Side-chain substitutions in a nanobody against a PqqA binding protein

The target was a PqqA binding protein from Pseudomonadota, possibly a single domain of it. Its site comprised helical surfaces and an adjoining loop and strand, with acidic side chains among hydrophobic ones. No binder described here was made or assayed; all structures and binding effects were computed.

Target sequence: MASRHISVSEQSRPMLPRHAKLRFDETRQRWVILAPERVLAPDDIAVEILQLCDGARSVAAIIDTLALKYTADRAEIGADVIAMLQDLADKGFLTEAREKTP

Starting nanobody sequence: QVQLQESGGGLVQPGGSLRLSCAASGFAFILYELSWVRQAPGEGREWVSTISSPDGRAYYADSVKGRFTIARDNVKNTLYLLMDSLKSDDTAVYYCARPNSVTRQYAYWGQGTQVTVSS

The two are predicted to dock like this:
């Protein structure tokens, strides 16, 4: 609930915060997001998006990659990517690489 | 603005068949796994079937294996459940559902379509 919630836009360069790790659970054969006090079980598309969240790639670039890969409407893909990343941010599982000052 | 709308339910005799449809809008359909979940009168919700994305692998509850077929049409943004060899135990409201991608809990549900199997 702290003010750690970022507002996700196409210009954002998202990444997992230092306390969170995306890991494949070999026993359960699924990906998880691990943090000290909680675990999330993202679905396949969330995992794919998070694997592109390296702090260097903009959300716009992530959207372009997925729209091309899935031959889908860019506006609809973009809305879904931003909504999913915003949900992660609201849960404290997303941060942004430090932006260059204006 | 995720919207799911089921149709195709009705009254059918034991041994009969039905095809359920779920029209989806407000999200990039091809990105998400989708499920059918049913609820019989006085019972909790029971998972029936899931179709994954993008590979389209189908998964079924033991109670429906060999009788039900899940399919998706990524052009029409429609999920289907083809139900064969229907039994009275299949009587339920059938829901189309999509999970929240970060938690995998079912977050988006249609209004349901009634399937009634009786002689």
């Amino acid at each position: 609930m702290a003010s750690r919630h970022i507002s996700v836009s196409e210009q954002s360069r998202p990444m997992l915060p230092r306390h969170a790790k995306l890991r494949f659970d070999e026993t359960r054969q699924r990906w998880v997001i691990l943090a000290p006090e909680r675990v999330l079980a993202p679905d396949d598309i969330a995992v794919e998006i998070l694997q592109l969240c390296d702090g260097a790639r903009s959300v716009a670039a992530i959207i372009d990659t997925l729209a091309l890969k899935y031959t889908a409407d860019r506006a609809e893909i973009g809305a879904d990517v931003i909504a999913m990343l915003q949900d992660l941010a609201d849960k404290g599982f997303l941060t942004e690489a430090r932006e260059k000052t204006p | 603005q995720v919207q799911l709308q089921e149709s195709g339910g009705g009254l059918v005799q034991p041994g009969g068949s039905l095809r359920l449809s779920c029209a989806a809008s407000g999200f990039a359909f091809i990105l998400y796994e989708l499920s059918w979940v049913r609820q019989a009168p006085g019972e909790g919700r029971e998972w029936v079937s899931t179709i994954s994305s993008p590979d389209g692998r189908a998964y079924y509850a033991d109670s429906v294996k060999g009788r039900f077929t899940i399919a998706r049409d990524n052009v029409k943004n429609t999920l289907y459940l083809l139900m064969d060899s229907l039994k009275s135990d299949d009587t339920a409201v059938y829901y189309c559902a999509r999970p929240n991608s970060v938690t995998r809990q079912y977050a988006y549900w249609g209004q349901g379509t009634q399937v009634t199997v009786s002689s």

Residues were numbered sequentially along each chain. Each design was made from, and compared with, the best design so far, initially the starting nanobody.

The first design combined G26L in the binder's CDR1 with P54A in CDR2. G26 had grazed target E76, and P54 had rested against target Y70. Predicted affinity turned out far lower. L26 and A54 only brushed target D80 and D44, respectively, and binder L31 lost its packing against target I77. Reduced hydrophobic contact may have been responsible, although neither substitution was isolated.

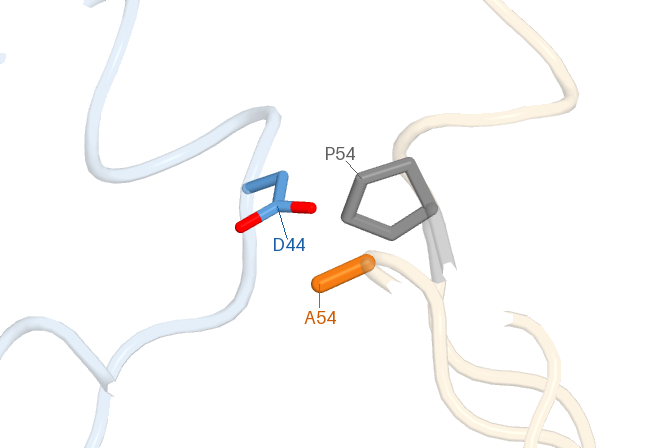
P54A near target D44, with the earlier binder laid onto the new pose, the old side chain gray, the new one orange and target residues blue. Throughout, dashed lines are the polar contacts of just the one model drawn; the text counts only contacts that most of the models share.

The next design paired F27K in CDR1 with S101W in CDR3. F27 had lightly touched target E76 and D80, while S101 had hydrogen-bonded to target D43 and packed against M84. Taken together, the substitutions appeared to strongly disfavor modelled binding. No reliable pose emerged, so contacts could not explain the loss.

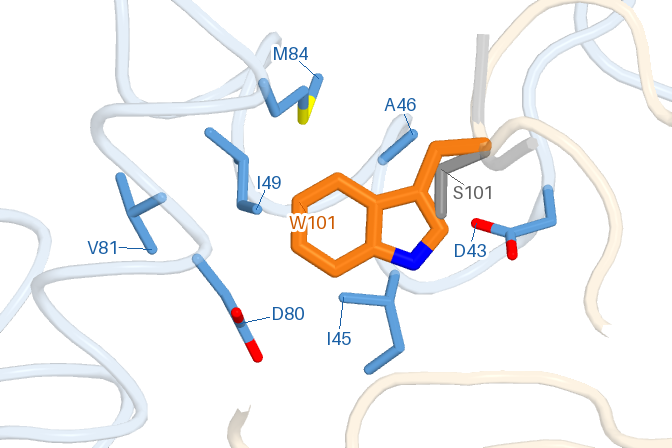
S101W among target D43, I45, A46, V81 and M84.

L31D replaced a CDR1 leucine that lay against target I45, Y70 and I77. So altered, the binder was predicted to bind far less readily. It could not be placed with confidence, plausibly because burying a carboxylate in that hydrophobic patch was costly.

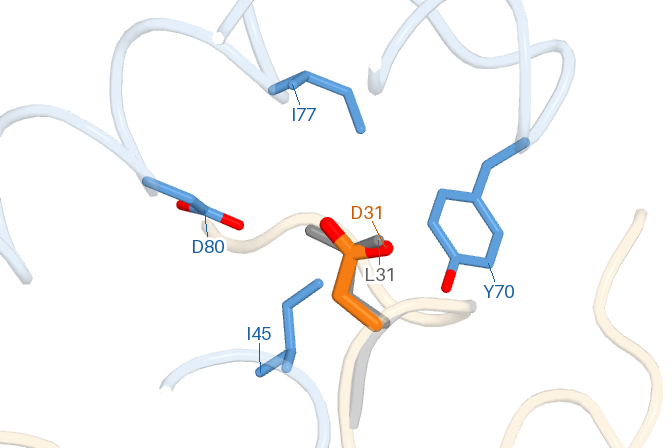
L31D laid onto the earlier pose, beside target I45, Y70, I77 and D80.

Y32R was tried in CDR1, where the tyrosine had packed against and hydrogen-bonded to target D80. Binding held roughly steady in the model, and the substitution was not kept. The arginine scarcely reached D80, but attraction to the acidic surface may have offset the lost contacts.

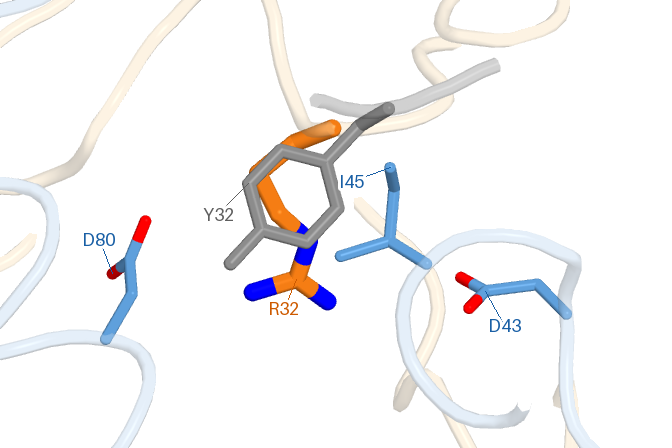
Y32R near target D43, I45 and D80.

F27K, at the fringe of target E76 and D80, was then combined with R104N in CDR3. R104 had formed a salt bridge with target D44, packed against A41 and D43, and sat near the similarly charged R30. Introduced into this binder, the pair was a large setback for predicted binding. The pose became uncertain, and the two effects could not be separated.

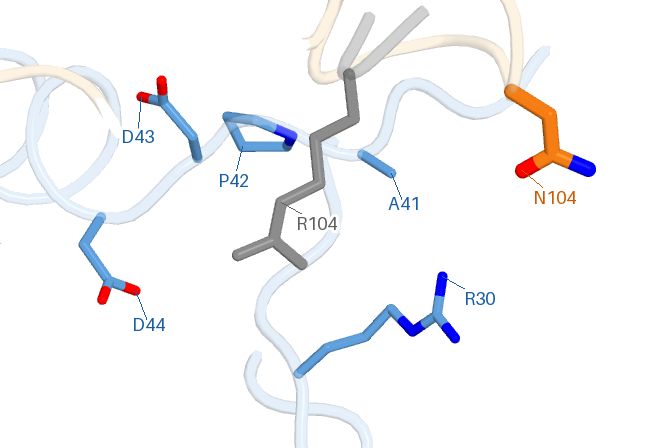
R104N laid onto the earlier pose, beside target R30, A41, D43 and D44.

L31F enlarged the residue facing target I45, Y70 and I77, while S53D changed a CDR2 serine that skimmed target D44. Computed affinity turned out about the same, and neither substitution was retained. F31 additionally reached target D80 and V81, D53 brushed target D44 and Y70, and binder E33 came near target D44. Added packing and charge repulsion may have cancelled out.

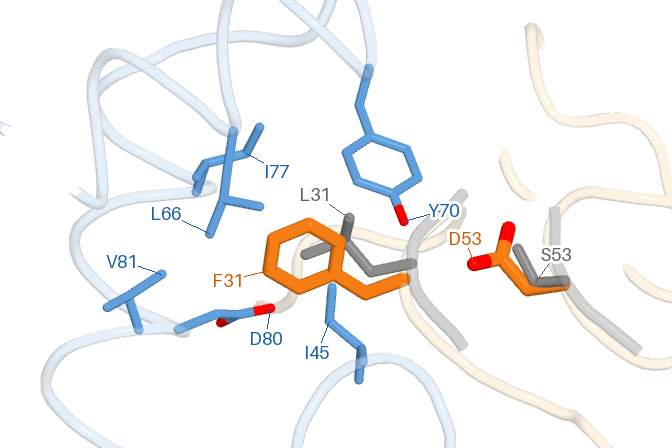
L31F and S53D with target I45, Y70, I77, D80 and V81.

G26N and R104F replaced the glycine bordering target E76 and the arginine paired with target D44. Together they appeared to weigh heavily against predicted binding. No dependable complex was obtained, so loss of the salt bridge remained only one possible cause.

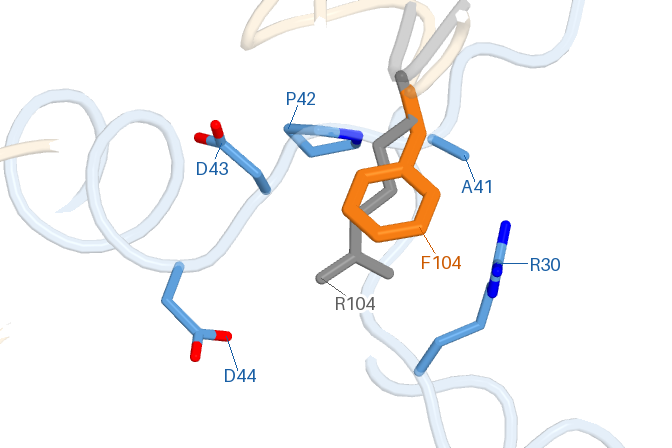
R104F near target R30, A41, D43 and D44.

F27D altered only the phenylalanine at the edge of target E76 and D80. The resulting binder was expected to engage the target much less readily. Its placement was unresolved. Those acidic residues may have repelled the aspartate, or the phenylalanine may have supported the shape of CDR1, which would also fit the lysine variants.

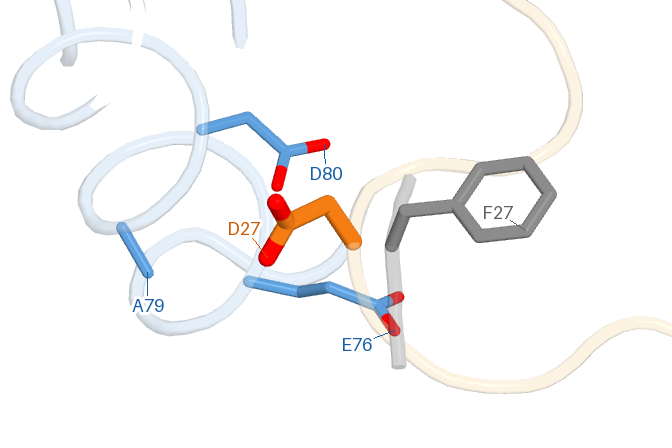
F27D laid onto the earlier pose, beside target E76, A79 and D80.

F27Y and S53D were tried together, replacing residues in marginal contact with target E76 and D80, and with D44, respectively. Modelled binding dropped sharply, leaving no trustworthy pose. Because S53D had been tolerated alongside L31F, even an added hydroxyl at position 27 may have disturbed CDR1, though this was not tested alone.

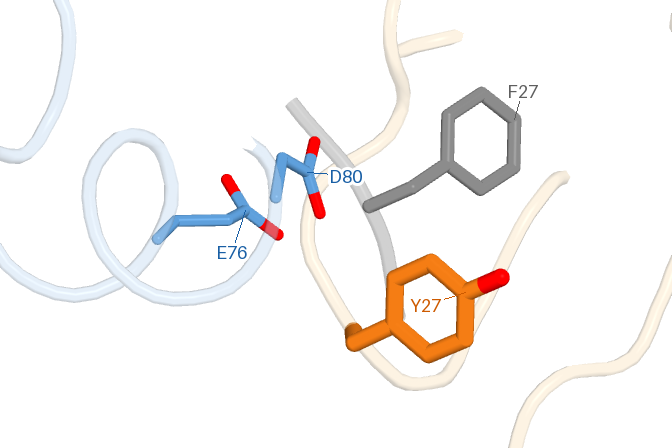
F27Y laid onto the earlier pose, beside target E76 and D80.

S101Y replaced the serine that bonded to target D43 and lay against M84. In this binder it was a setback for predicted binding. The tyrosine kept the backbone bond to D43, packed against target A46, M84, D87 and L88, and hydrogen-bonded to D87 and the M84 backbone. These richer contacts did not explain the decline; perhaps the bulky ring strained the loop.

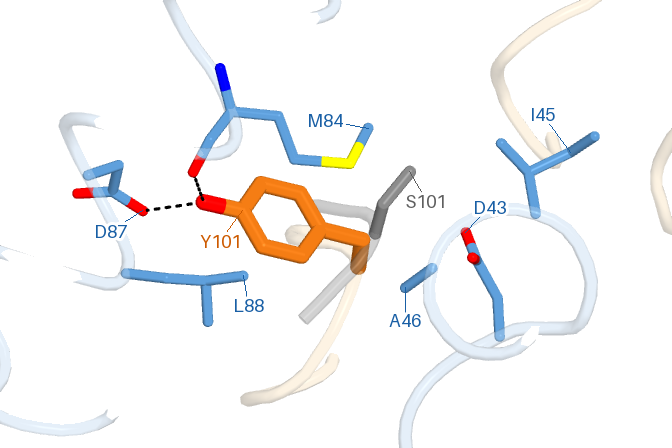
S101Y among target D43, A46, M84, D87 and L88.

S101P changed the same serine beside target D43 and M84. Predicted affinity turned out higher, and this became the best design so far. Proline gave up the side-chain hydrogen bond but kept the backbone bond to D43 and the M84 packing. Elsewhere, binder A28 gained packing against target D80, binder P54 met target I45, and binder R57 formed a salt bridge with target D44. Binder R104 also no longer lay near target R30. The compact ring probably held CDR3 in a suitable shape.

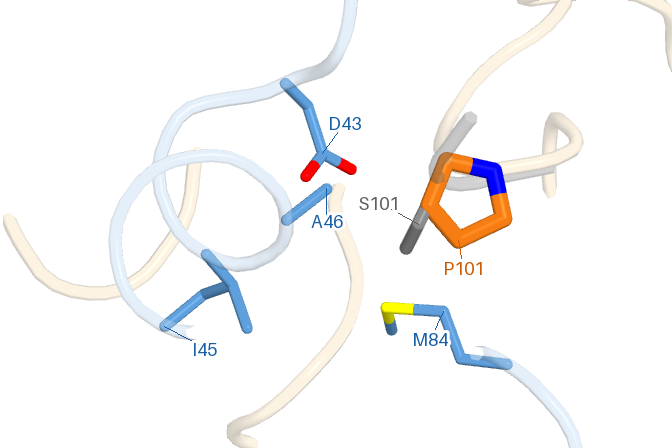
S101P near target D43, I45, A46 and M84.

With P101 carried forward, I30V shortened a CDR1 residue resting on target Y70, and N100Y replaced a CDR3 asparagine hydrogen-bonded to target D87. Taken as a pair, they appeared to strongly disfavor computed binding. V30 still met Y70, but Y100 found no stable partner, and the recently gained packing of binder A28 and P54 disappeared. Losing the D87 bond was a plausible cause, though not an isolated one.

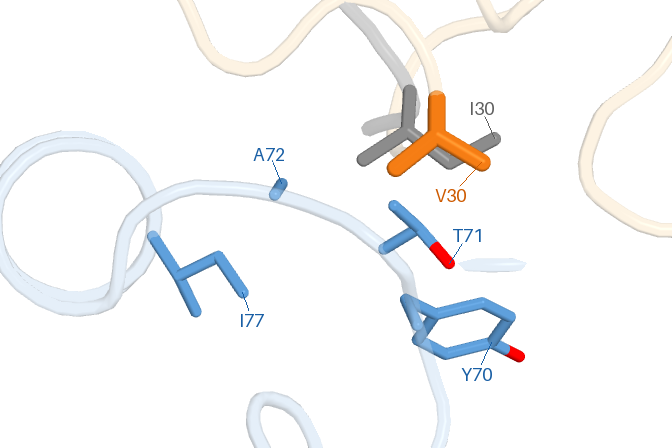
I30V near target Y70, T71, A72 and I77.

A28D replaced a CDR1 alanine tucked against target E76, I77 and D80, its backbone bonded to D80. The binder was then predicted to bind far less readily. No pose could be assigned reliably; a larger, negative side chain probably fitted poorly between acidic neighbours.

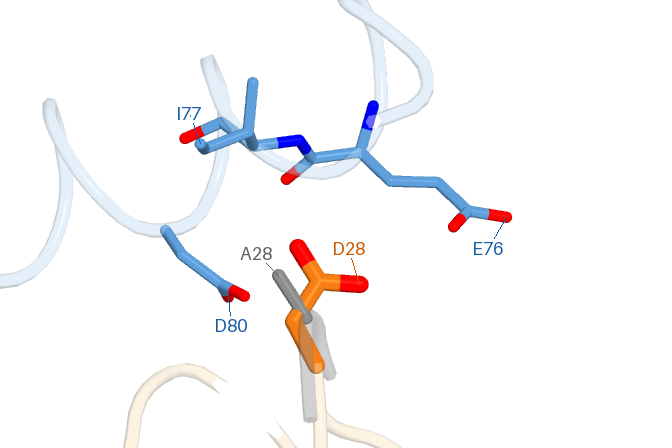
A28D near target E76, I77 and D80.

L31V was tried at the leucine that now packed against target I45 and I77. Binding fell steeply in the model, and the binder's position became uncertain. Since phenylalanine had been tolerated in a pair and aspartate had fared badly, the patch seemed to require reach as well as hydrophobicity.

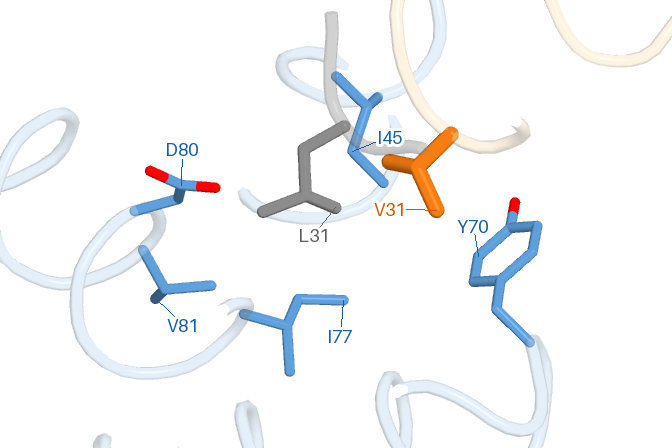
L31V among target I45, Y70, I77, D80 and V81.

V102L and R104Q were combined in CDR3. V102 had contacted target L40 and L88, while R104 had by now bonded to the backbone of target A41 and P42 and leaned on D43. Introduced together, they were an improvement for predicted binding, and both were kept. L102 packed against target M84, D87 and L88 and made a backbone-to-backbone hydrogen bond with A41. Q104 retained a bond to the A41 backbone, and binder E33 gained packing against target D43. Leucine may have filled the hydrophobic surface better, but neither substitution could be credited alone.

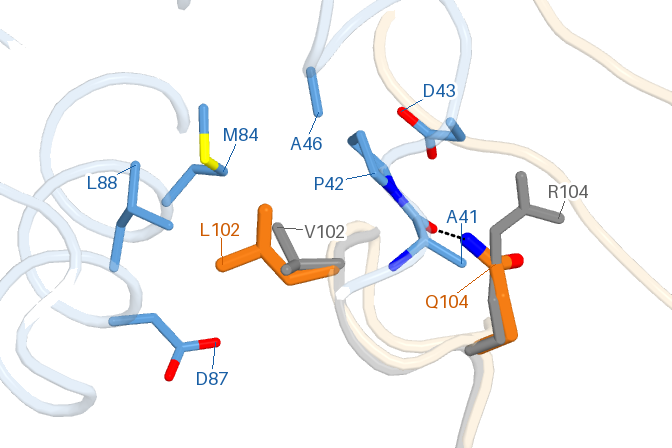
V102L and R104Q with target A41, P42, D43, M84, D87 and L88.

I30K replaced the isoleucine lying on target Y70. Computed affinity turned out far lower. The lysine packed against target Y70 and A72 and bonded to the backbone of Y70 and T71, but binder A28 and E33 lost their packing against target D80 and D43, respectively. The new bonds may have drawn CDR1 out of position.

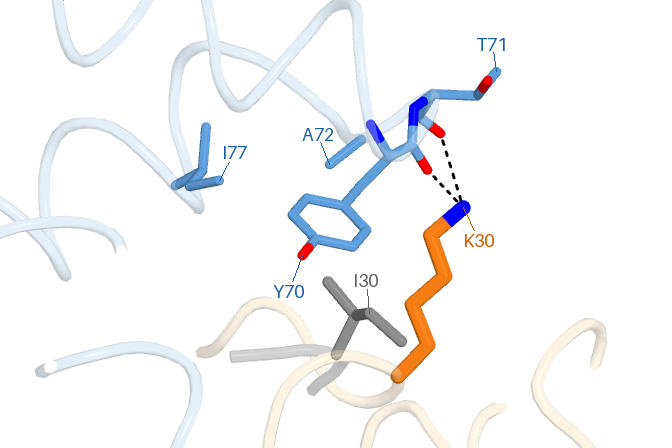
I30K near target Y70, T71, A72 and I77.

The best design overall carried S101P, V102L and R104Q. It was predicted to bind far better than the starting nanobody, with a confidently modelled interface.

Final sequence: QVQLQESGGGLVQPGGSLRLSCAASGFAFILYELSWVRQAPGEGREWVSTISSPDGRAYYADSVKGRFTIARDNVKNTLYLLMDSLKSDDTAVYYCARPNPLTQQYAYWGQGTQVTVSS

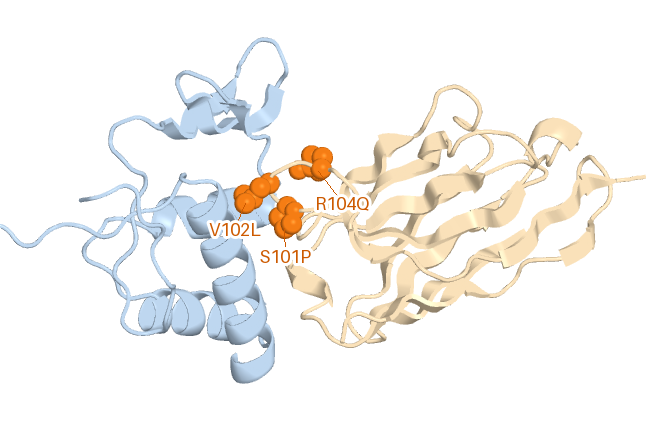
The final complex, with the target pale blue, the binder pale orange and the side chains that differ from the start as orange spheres.

The predictions favored an interface carried mainly by CDR1 and CDR3. In CDR1, this meant a small A28 against target E76, I77 and D80, a hydrophobic I30 on target Y70, and a leucine-sized or larger hydrophobic residue at position 31 on target I45 and I77. Binder Y32 bonded to target D80, although arginine served about as well. CDR2 contributed P54 against target I45 and Y70, and R57 opposite target D44. In CDR3, the favored arrangement had a polar N100 at target D87, a compact P101 at D43 and M84, and the combination of L102 on M84 and L88 with Q104 at the A41 backbone. The predictions argued against replacing binder F27, placing aspartate at 28 or 31, shortening L31, or introducing lysine at 30 or a large aromatic residue at 101, even where such changes added contacts.